# A helical binder against a Mucilaginibacter ATPase domain

Start with a phenylalanine. It sits on a helix of our target, a histidine kinase-like ATPase domain-containing protein from Mucilaginibacter, with isoleucines and a leucine about a turn away on either side.

Here is the target: MAGKRFDFLNNDETITPVLKQILEYIKSALPAKVNADNTLFKAKIIITELLTNALKHSHSKNTIIDVKITNKILTITKTNYSDPLALIAKTNASRHTVAITKDMLHTLYAKFTAKDQLQFIYEENNIDDTSSINDIIEHFGLLIITKAADIFVYTYDHHLRSNTFVVTIEY

And here is the starting design, an 80-residue minibinder: MKSSEKLRKELKELKEEVKKEPPSPKIIERLNKLGEALLEAAENGDGDVDLLVEYLIFRANYLIALKKKLEKQEKKKKKK

The two are predicted to dock like this:
Amino acid sequence: MAGKRFDFLNNDETITPVLKQILEYIKSALPAKVNADNTLFKAKIIITELLTNALKHSHSKNTIIDVKITNKILTITKTNYSDPLALIAKTNASRHTVAITKDMLHTLYAKFTAKDQLQFIYEENNIDDTSSINDIIEHFGLLIITKAADIFVYTYDHHLRSNTFVVTIEY
Amino acid sequence: MKSSEKLRKELKELKEEVKKEPPSPKIIERLNKLGEALLEAAENGDGDVDLLVEYLIFRANYLIALKKKLEKQEKKKKKK
């Protein structure tokens, strides 16, 4: 098992240096070369979106990126301390699935899997699709992560006031 | 049909246009169409990963700048 923590100051000037540091670590820690290029490709996209999403929330706080490699699984975790996503304040922790946004081919959904926990999934668009460009702008990053990841889960901890985004890539 | 050079040219042109224009729905529409093309190319194995990353960073900076401008406009209306 291998793992490393990276601190990101929420600053666009540090995106590229931090991204390079994280990718260099993943490359050195991955055991199998067969999937390294594909895994690094997915990681590059996912980490870029996590870091740029941290910039959009203009709270001047650090964002923590944890990388963990175990048993053919790469896990990338983004943690920040702030108020929860607005979706969490809605409804009981039941089997509700909420459409968030869509592109021309797919619709992004958030599925409540437990209290204060969402799994992001995407599905092919329905026949009577009506496009909304503004919805795409607001949530394009989440859709990109969901398409690149094998599993994408969000959890909020009310005691710590922490948001945790966990992305899993099977390599 | 598609080449990463065409998409790279489109990104370069868009970067120059946002320096000269105020934020508009037209710019946002072009940004989204470019993003869809880059994502589709990447999913089909035809993609330029570095170009997609460059686009994502540019998009983030543009949306941050747009948010700041809208906040300033609201403060001016409040003052007056």

That phenylalanine is the target's F140. Every structure and binding effect we discuss is a computed estimate, and only experiments could confirm it. Each round mutates the incumbent, meaning the best binder so far, and is judged against it. We begin with a design that cannot be reliably placed on the target.

## The binder's second and third helices

Round 1 combines N32K in the second helix with A60F and L63F in the third, and it comes out behind in the prediction. The added charge and rings leave the binder's position unsettled, so we have no contacts to explain the loss.

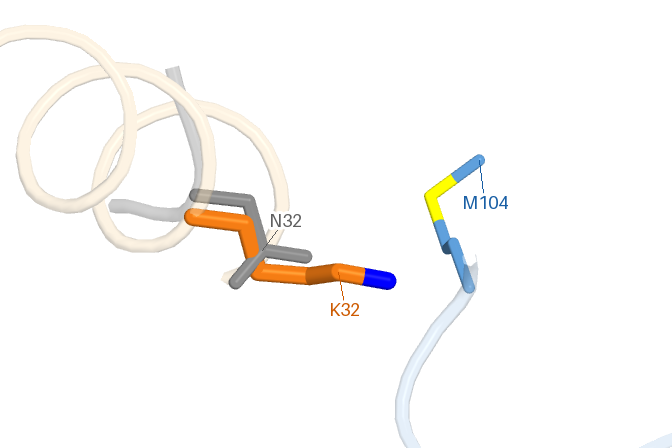
N32K near target M104, with the old binder laid onto the new pose, the old side chain gray, the new one orange and target residues blue. In every panel, a dashed line is a polar contact in that particular model; a bond that most other predictions lack is treated as absent in the text.

Round 2 pairs I57W with R59Q, and the predicted effect is negative. The third helix gains bulk and sheds a positive charge, but how it meets the target remains uncertain.

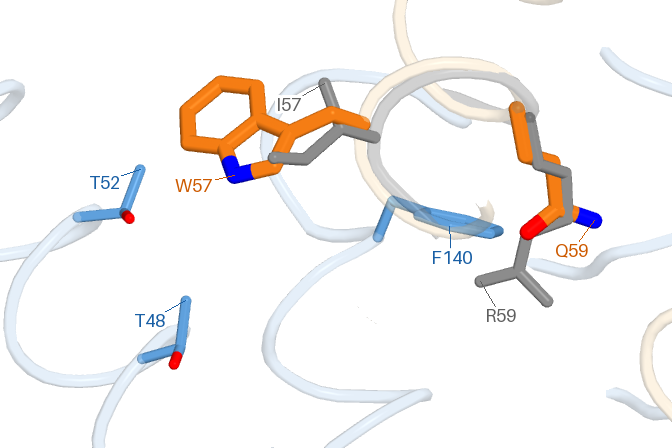
R59Q and I57W with target T48, T52 and F140, the old binder laid onto the new pose.

In round 3, V53F, Y55V, I64E and K67R together are expected to reduce affinity. All lie in the third helix, and without a dependable model of the complex we cannot single one out.

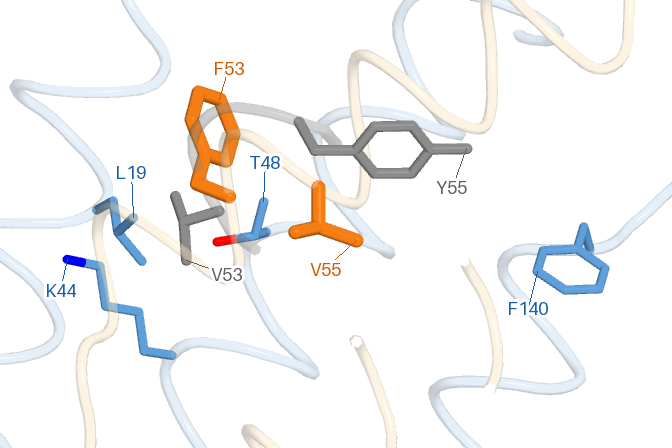
V53F and Y55V with target L19, K44, T48 and F140.

Round 4 tries L39I alone, and predicted binding is about unchanged. This second-helix side chain keeps its size and only moves its branch point. The binder is still unplaced, and we keep the leucine.

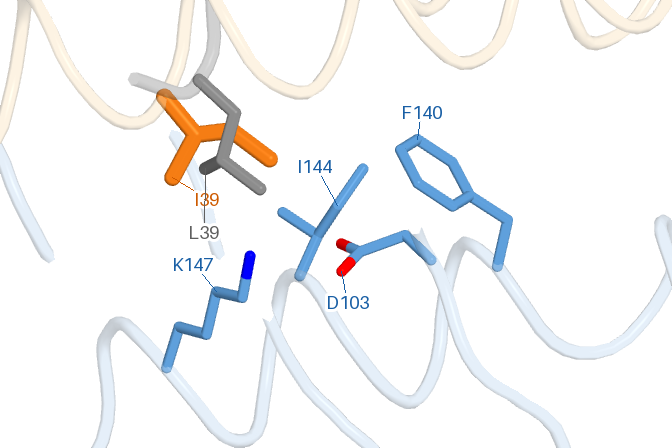
L39I with target D103, F140, I144 and K147.

The mutations of round 5, L39G, A60N and K67Q, are predicted to diminish binding. Glycine and asparagine both favor helices less than the residues they replace, which may matter, though there is no clear interface to inspect.

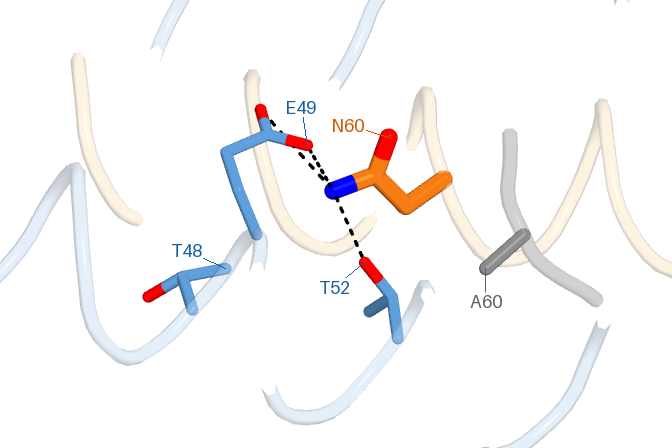
A60N with target T48, E49 and T52.

Round 6 brings D50T, V53A, R59Q and I64V, a set predicted to destabilize the complex. It removes charges and trims hydrophobic side chains on the third helix, again without a trustworthy placement.

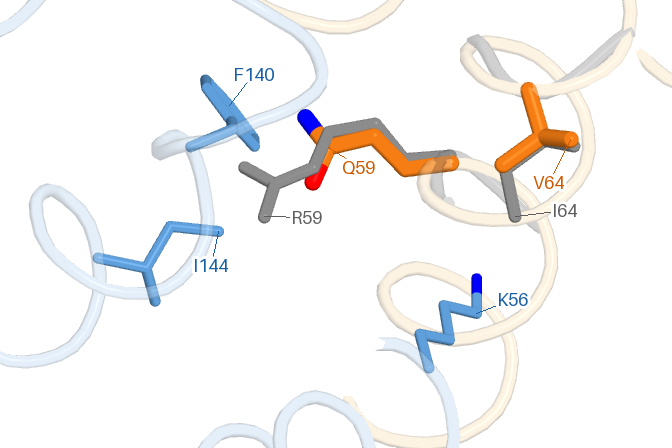
R59Q and I64V with target K56, F140 and I144, the old binder laid onto the new pose.

With E29Q, E36M, L39A and D50N, round 7 comes out roughly level in the prediction. Removing these acidic groups while shrinking position 39 does not settle the binder, and the incumbent stays.

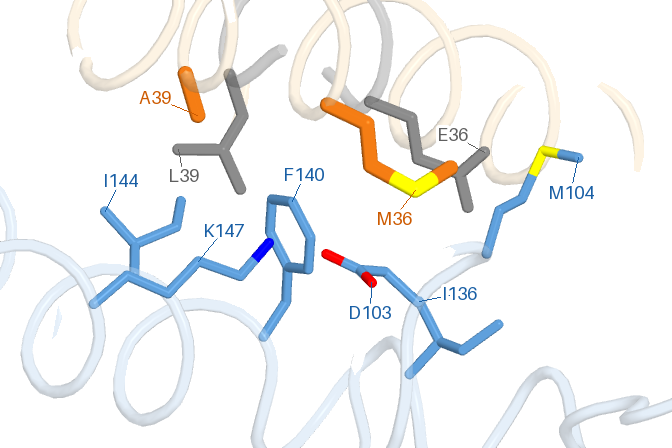
E36M and L39A with target D103, M104, F140, I144 and K147.

Round 8 is I57E alone, and its predicted effect is negative. That suggests position 57 prefers a hydrophobic side chain to a carboxylate, although no reliable contacts back this up.

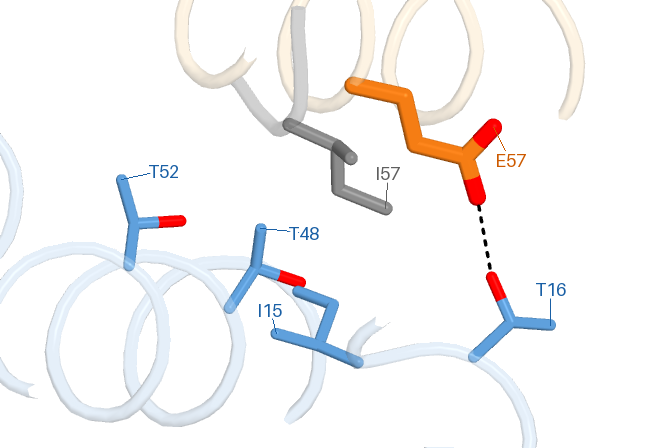
I57E with target I15, T16, T48 and T52.

## The surface from target I137 to F41

Round 9 puts I28L and E36L into the second helix, and the pair is expected to enhance affinity. Now the model places the binder with confidence. Its L28 rests on target I137, while its L36 lies against target D103 and F140.

A glutamate there would presumably press a negative charge against an aspartate and an aromatic ring, where leucine can simply pack. But methionine also removed that charge, in round 7's combination, without a gain, so shape or the partner mutation may matter too. Both leucines enter the incumbent.

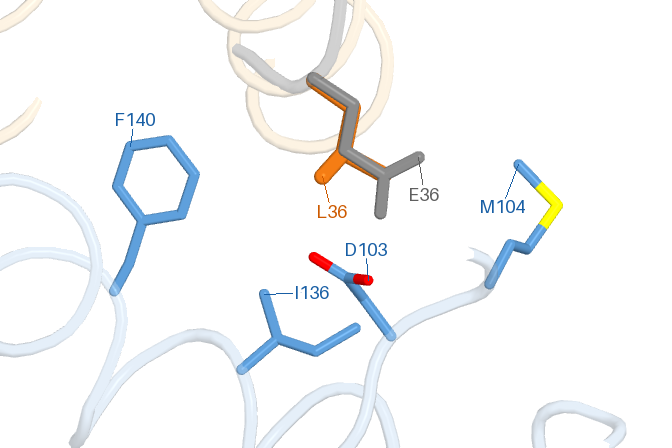
E36L with target D103, M104, I136 and F140.

For round 10 we have L28F and V49Y, and they come out behind in the prediction. In the incumbent, L28 touches target I137, and V49, on the third helix, touches target F41 and K44. With rings at both positions, the placement becomes uncertain again. One or both may be too large, so we leave them out.

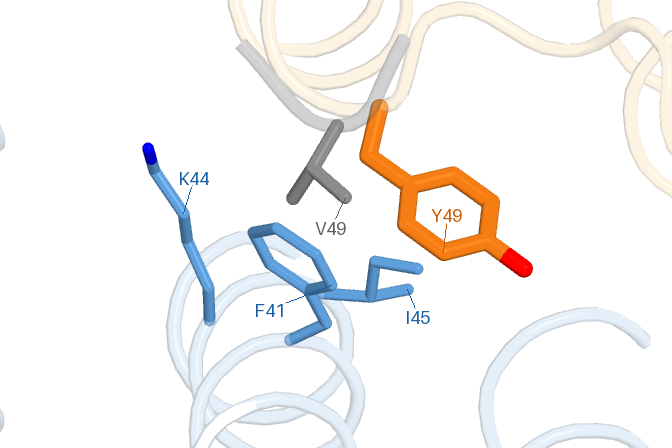
V49Y with target F41, K44 and I45.

Round 11, E29R with L39F, is predicted to boost binding. The binder's L39 reached only target K147, whereas F39 spreads across target F41, I45, I144, K147 and A148. The broad ring plausibly fills a hydrophobic space that leucine leaves open.

Meanwhile, position 29 gives up its contact with target I133, and the binder's V53 leaves target T48. The contacts point toward F39, though it is not tested alone. Both mutations carry forward.

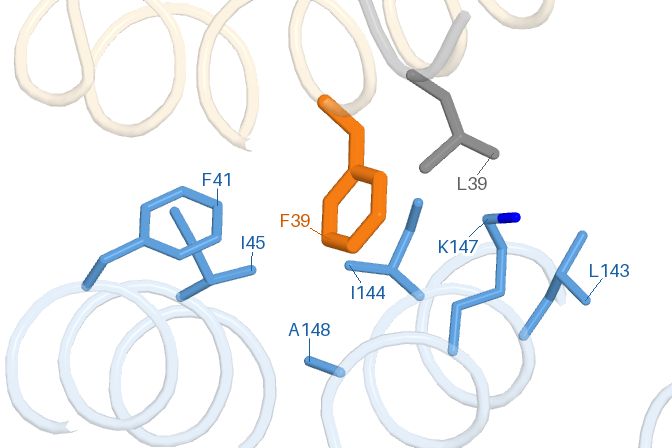
L39F with target F41, I45, L143, I144, K147 and A148.

## The third helix and the target's charged residues

Round 12 makes the single mutation L63S, which is predicted to stabilize the complex. The leucine packed against target I137, and the serine only grazes that residue and target K56. Elsewhere, the binder's K33 gains contact with target M104, and its K67 with target I137.

Why might less side chain help? A small polar group may suit this spot beside a lysine and let its neighbors settle closer. The serine stays.

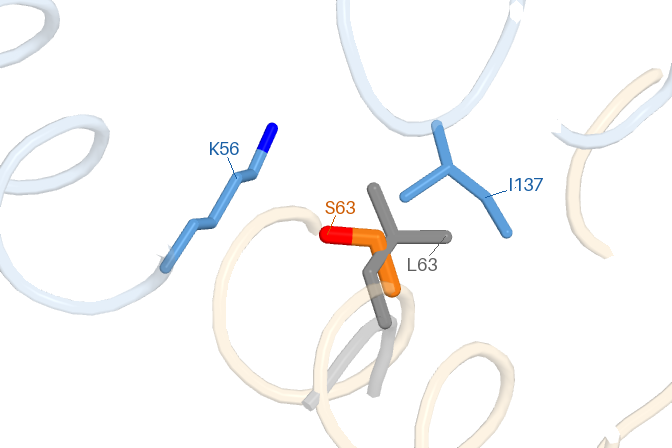
L63S with target K56 and I137.

N61L, in round 13, comes out ahead in the prediction. The asparagine brushed target D12 and L55. The leucine sits more fully against target D12, and the binder's L36 picks up contact with target D103. Aspartate is no obvious partner for leucine, so part of the gain may come from leucine's stronger preference for a helix. We keep it.

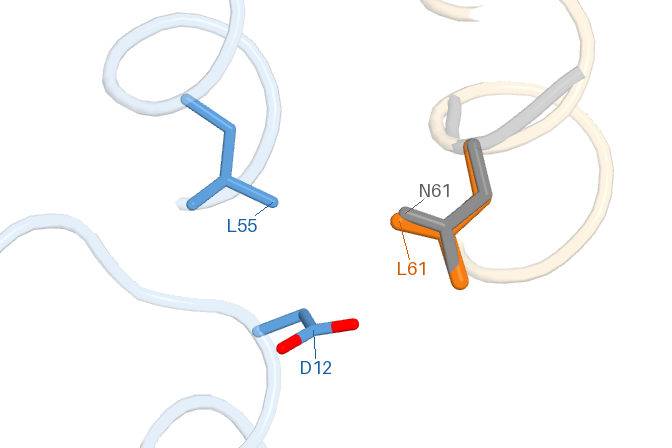
N61L with target D12 and L55.

Round 14 combines S3T, A42V and R59N, and the predicted effect is positive. Position 3, on the first helix, has no lasting target contact either way, and position 42 stays on target F41. The binder's R59 packed on target F140 and hydrogen-bonded to the backbone of target I136, but it also held a positive charge near target K56. N59 merely skims F140.

New contacts appear around it: binder N32 with target I136, binder Y55 with target F140, and a salt bridge from binder E43 to target K147. Relief of repulsion may contribute, yet R59Q also removed that charge in two losing combinations, before the binder had a clear placement. All three mutations join the incumbent, with the credit undivided.

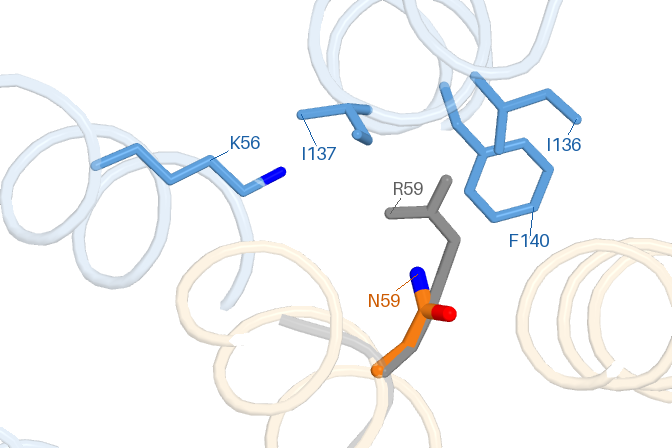
R59N with target K56, I136, I137 and F140.

## The target's I133 stretch and the edges of the site

In round 15, P25Y and I57W are expected to reduce affinity by a large margin. Tryptophan touches the same target residues as isoleucine did, I15 and T48, so its bulk finds no new partner. Position 25, early in the second helix, shifts from target I133 to I137.

The binder's L28 also loses target I133 and I136, and its R29 loses a hydrogen bond it had acquired to the backbone of target S131. This looks like a dislodged helix end, although I57W has now appeared in two losing pairs and may share the blame. Neither mutation is kept.

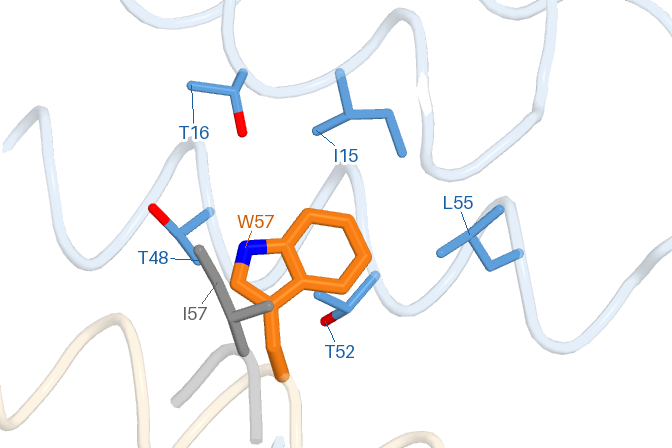
I57W with target I15, T16, T48, T52 and L55.

Round 16 introduces S4V, N32Q, E40D and E43M, which together are predicted to stabilize the complex. Position 4 makes no persistent contact, Q32 retains the asparagine's packing on target I136 and F140, and D40 comes lightly against target K147. Position 43 trades its salt bridge to K147 for methionine packing on target F41.

The binder's R29 gains target I133, and its V49 gains target K44 and I45, while its I57 loses target T48 and its L66 loses target I133. Better nonpolar cover around target F41 may outweigh the lost ion pair, but no mutation is isolated. All four go forward.

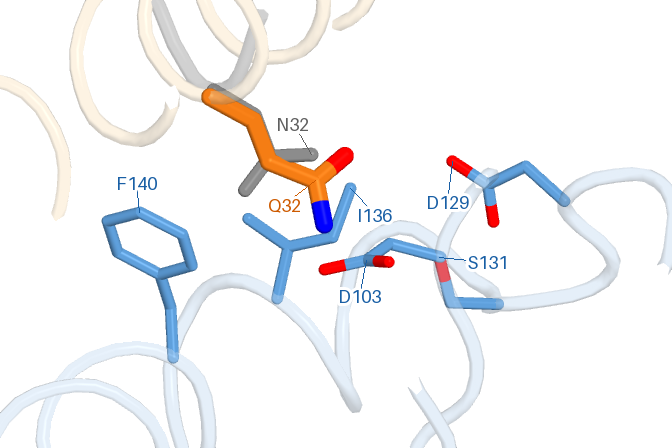
N32Q with target D103, D129, S131, I136 and F140.

Round 17 tests L28F, N59E, S63A and L70P, and the set is predicted to diminish binding. Some contacts look attractive: E59 forms a salt bridge with target K56, A63 moves from target I137 to K56, and the binder's V53 and A60 gain target T48 and K56, respectively.

But where L28 spanned target I133, I136 and I137, F28 holds only I137. The binder's P25 and R29 both leave target I133, and R29 loses its hydrogen bond to target S131. P70 drops the leucine's light contact with target I133 and I137, and proline may also distort the third helix. These losses plausibly outweigh the new ion pair, and the incumbent stands.

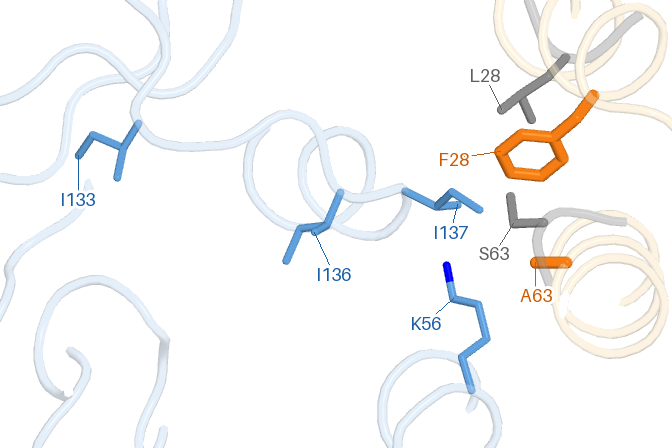
L28F and S63A with target K56, I133, I136 and I137.

## What this target wants

The best design is the one from round 16, which has a confidently modelled interface and comes out far ahead of the start in the prediction: MKTVEKLRKELKELKEEVKKEPPSPKILRRLQKLGLALFDAVMNGDGDVDLLVEYLIFNALYSIALKKKLEKQEKKKKKK

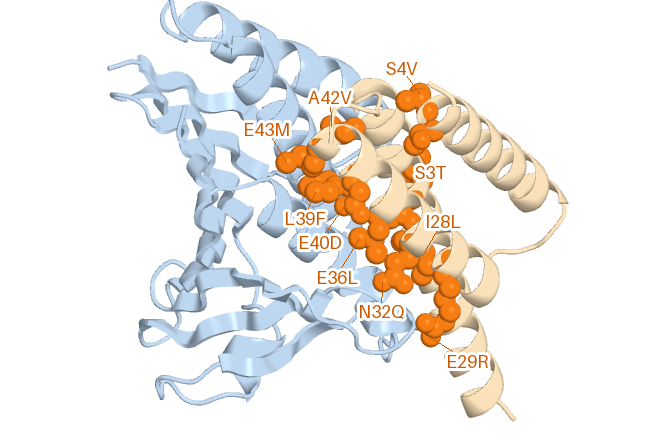
The whole final complex, with the target pale blue, the binder pale orange and side chains that differ from the start as orange spheres.

The predictions favor two helices laid across a largely hydrophobic surface. On the binder's second helix, that means P25, L28 and R29 covering the target's I133 stretch, with Q32 and a leucine at 36 against target F140. It also means an aromatic ring at 39, reaching target I45, I144, K147 and A148, and nonpolar side chains at 42 and 43 on target F41.

On the third helix, the models favor aliphatic residues at 49, 52, 53, 56, 57 and 64 along the target's I15 and F41 to K56 surface, with Y55 on target F140. Position 59 does well as a neutral asparagine, 61 as leucine and 63 as a small, polar serine. Salt bridges flank this packing, from binder D50 to target K44 and from binder K67 to target E138.

The predictions argue against a carboxylate at 57 and, less firmly because they are tested only in combinations, against rings at 25, 28, 49 or 57 and proline at 70. Above all, they favor preserving the fit around target I133, even when a new contact is on offer elsewhere.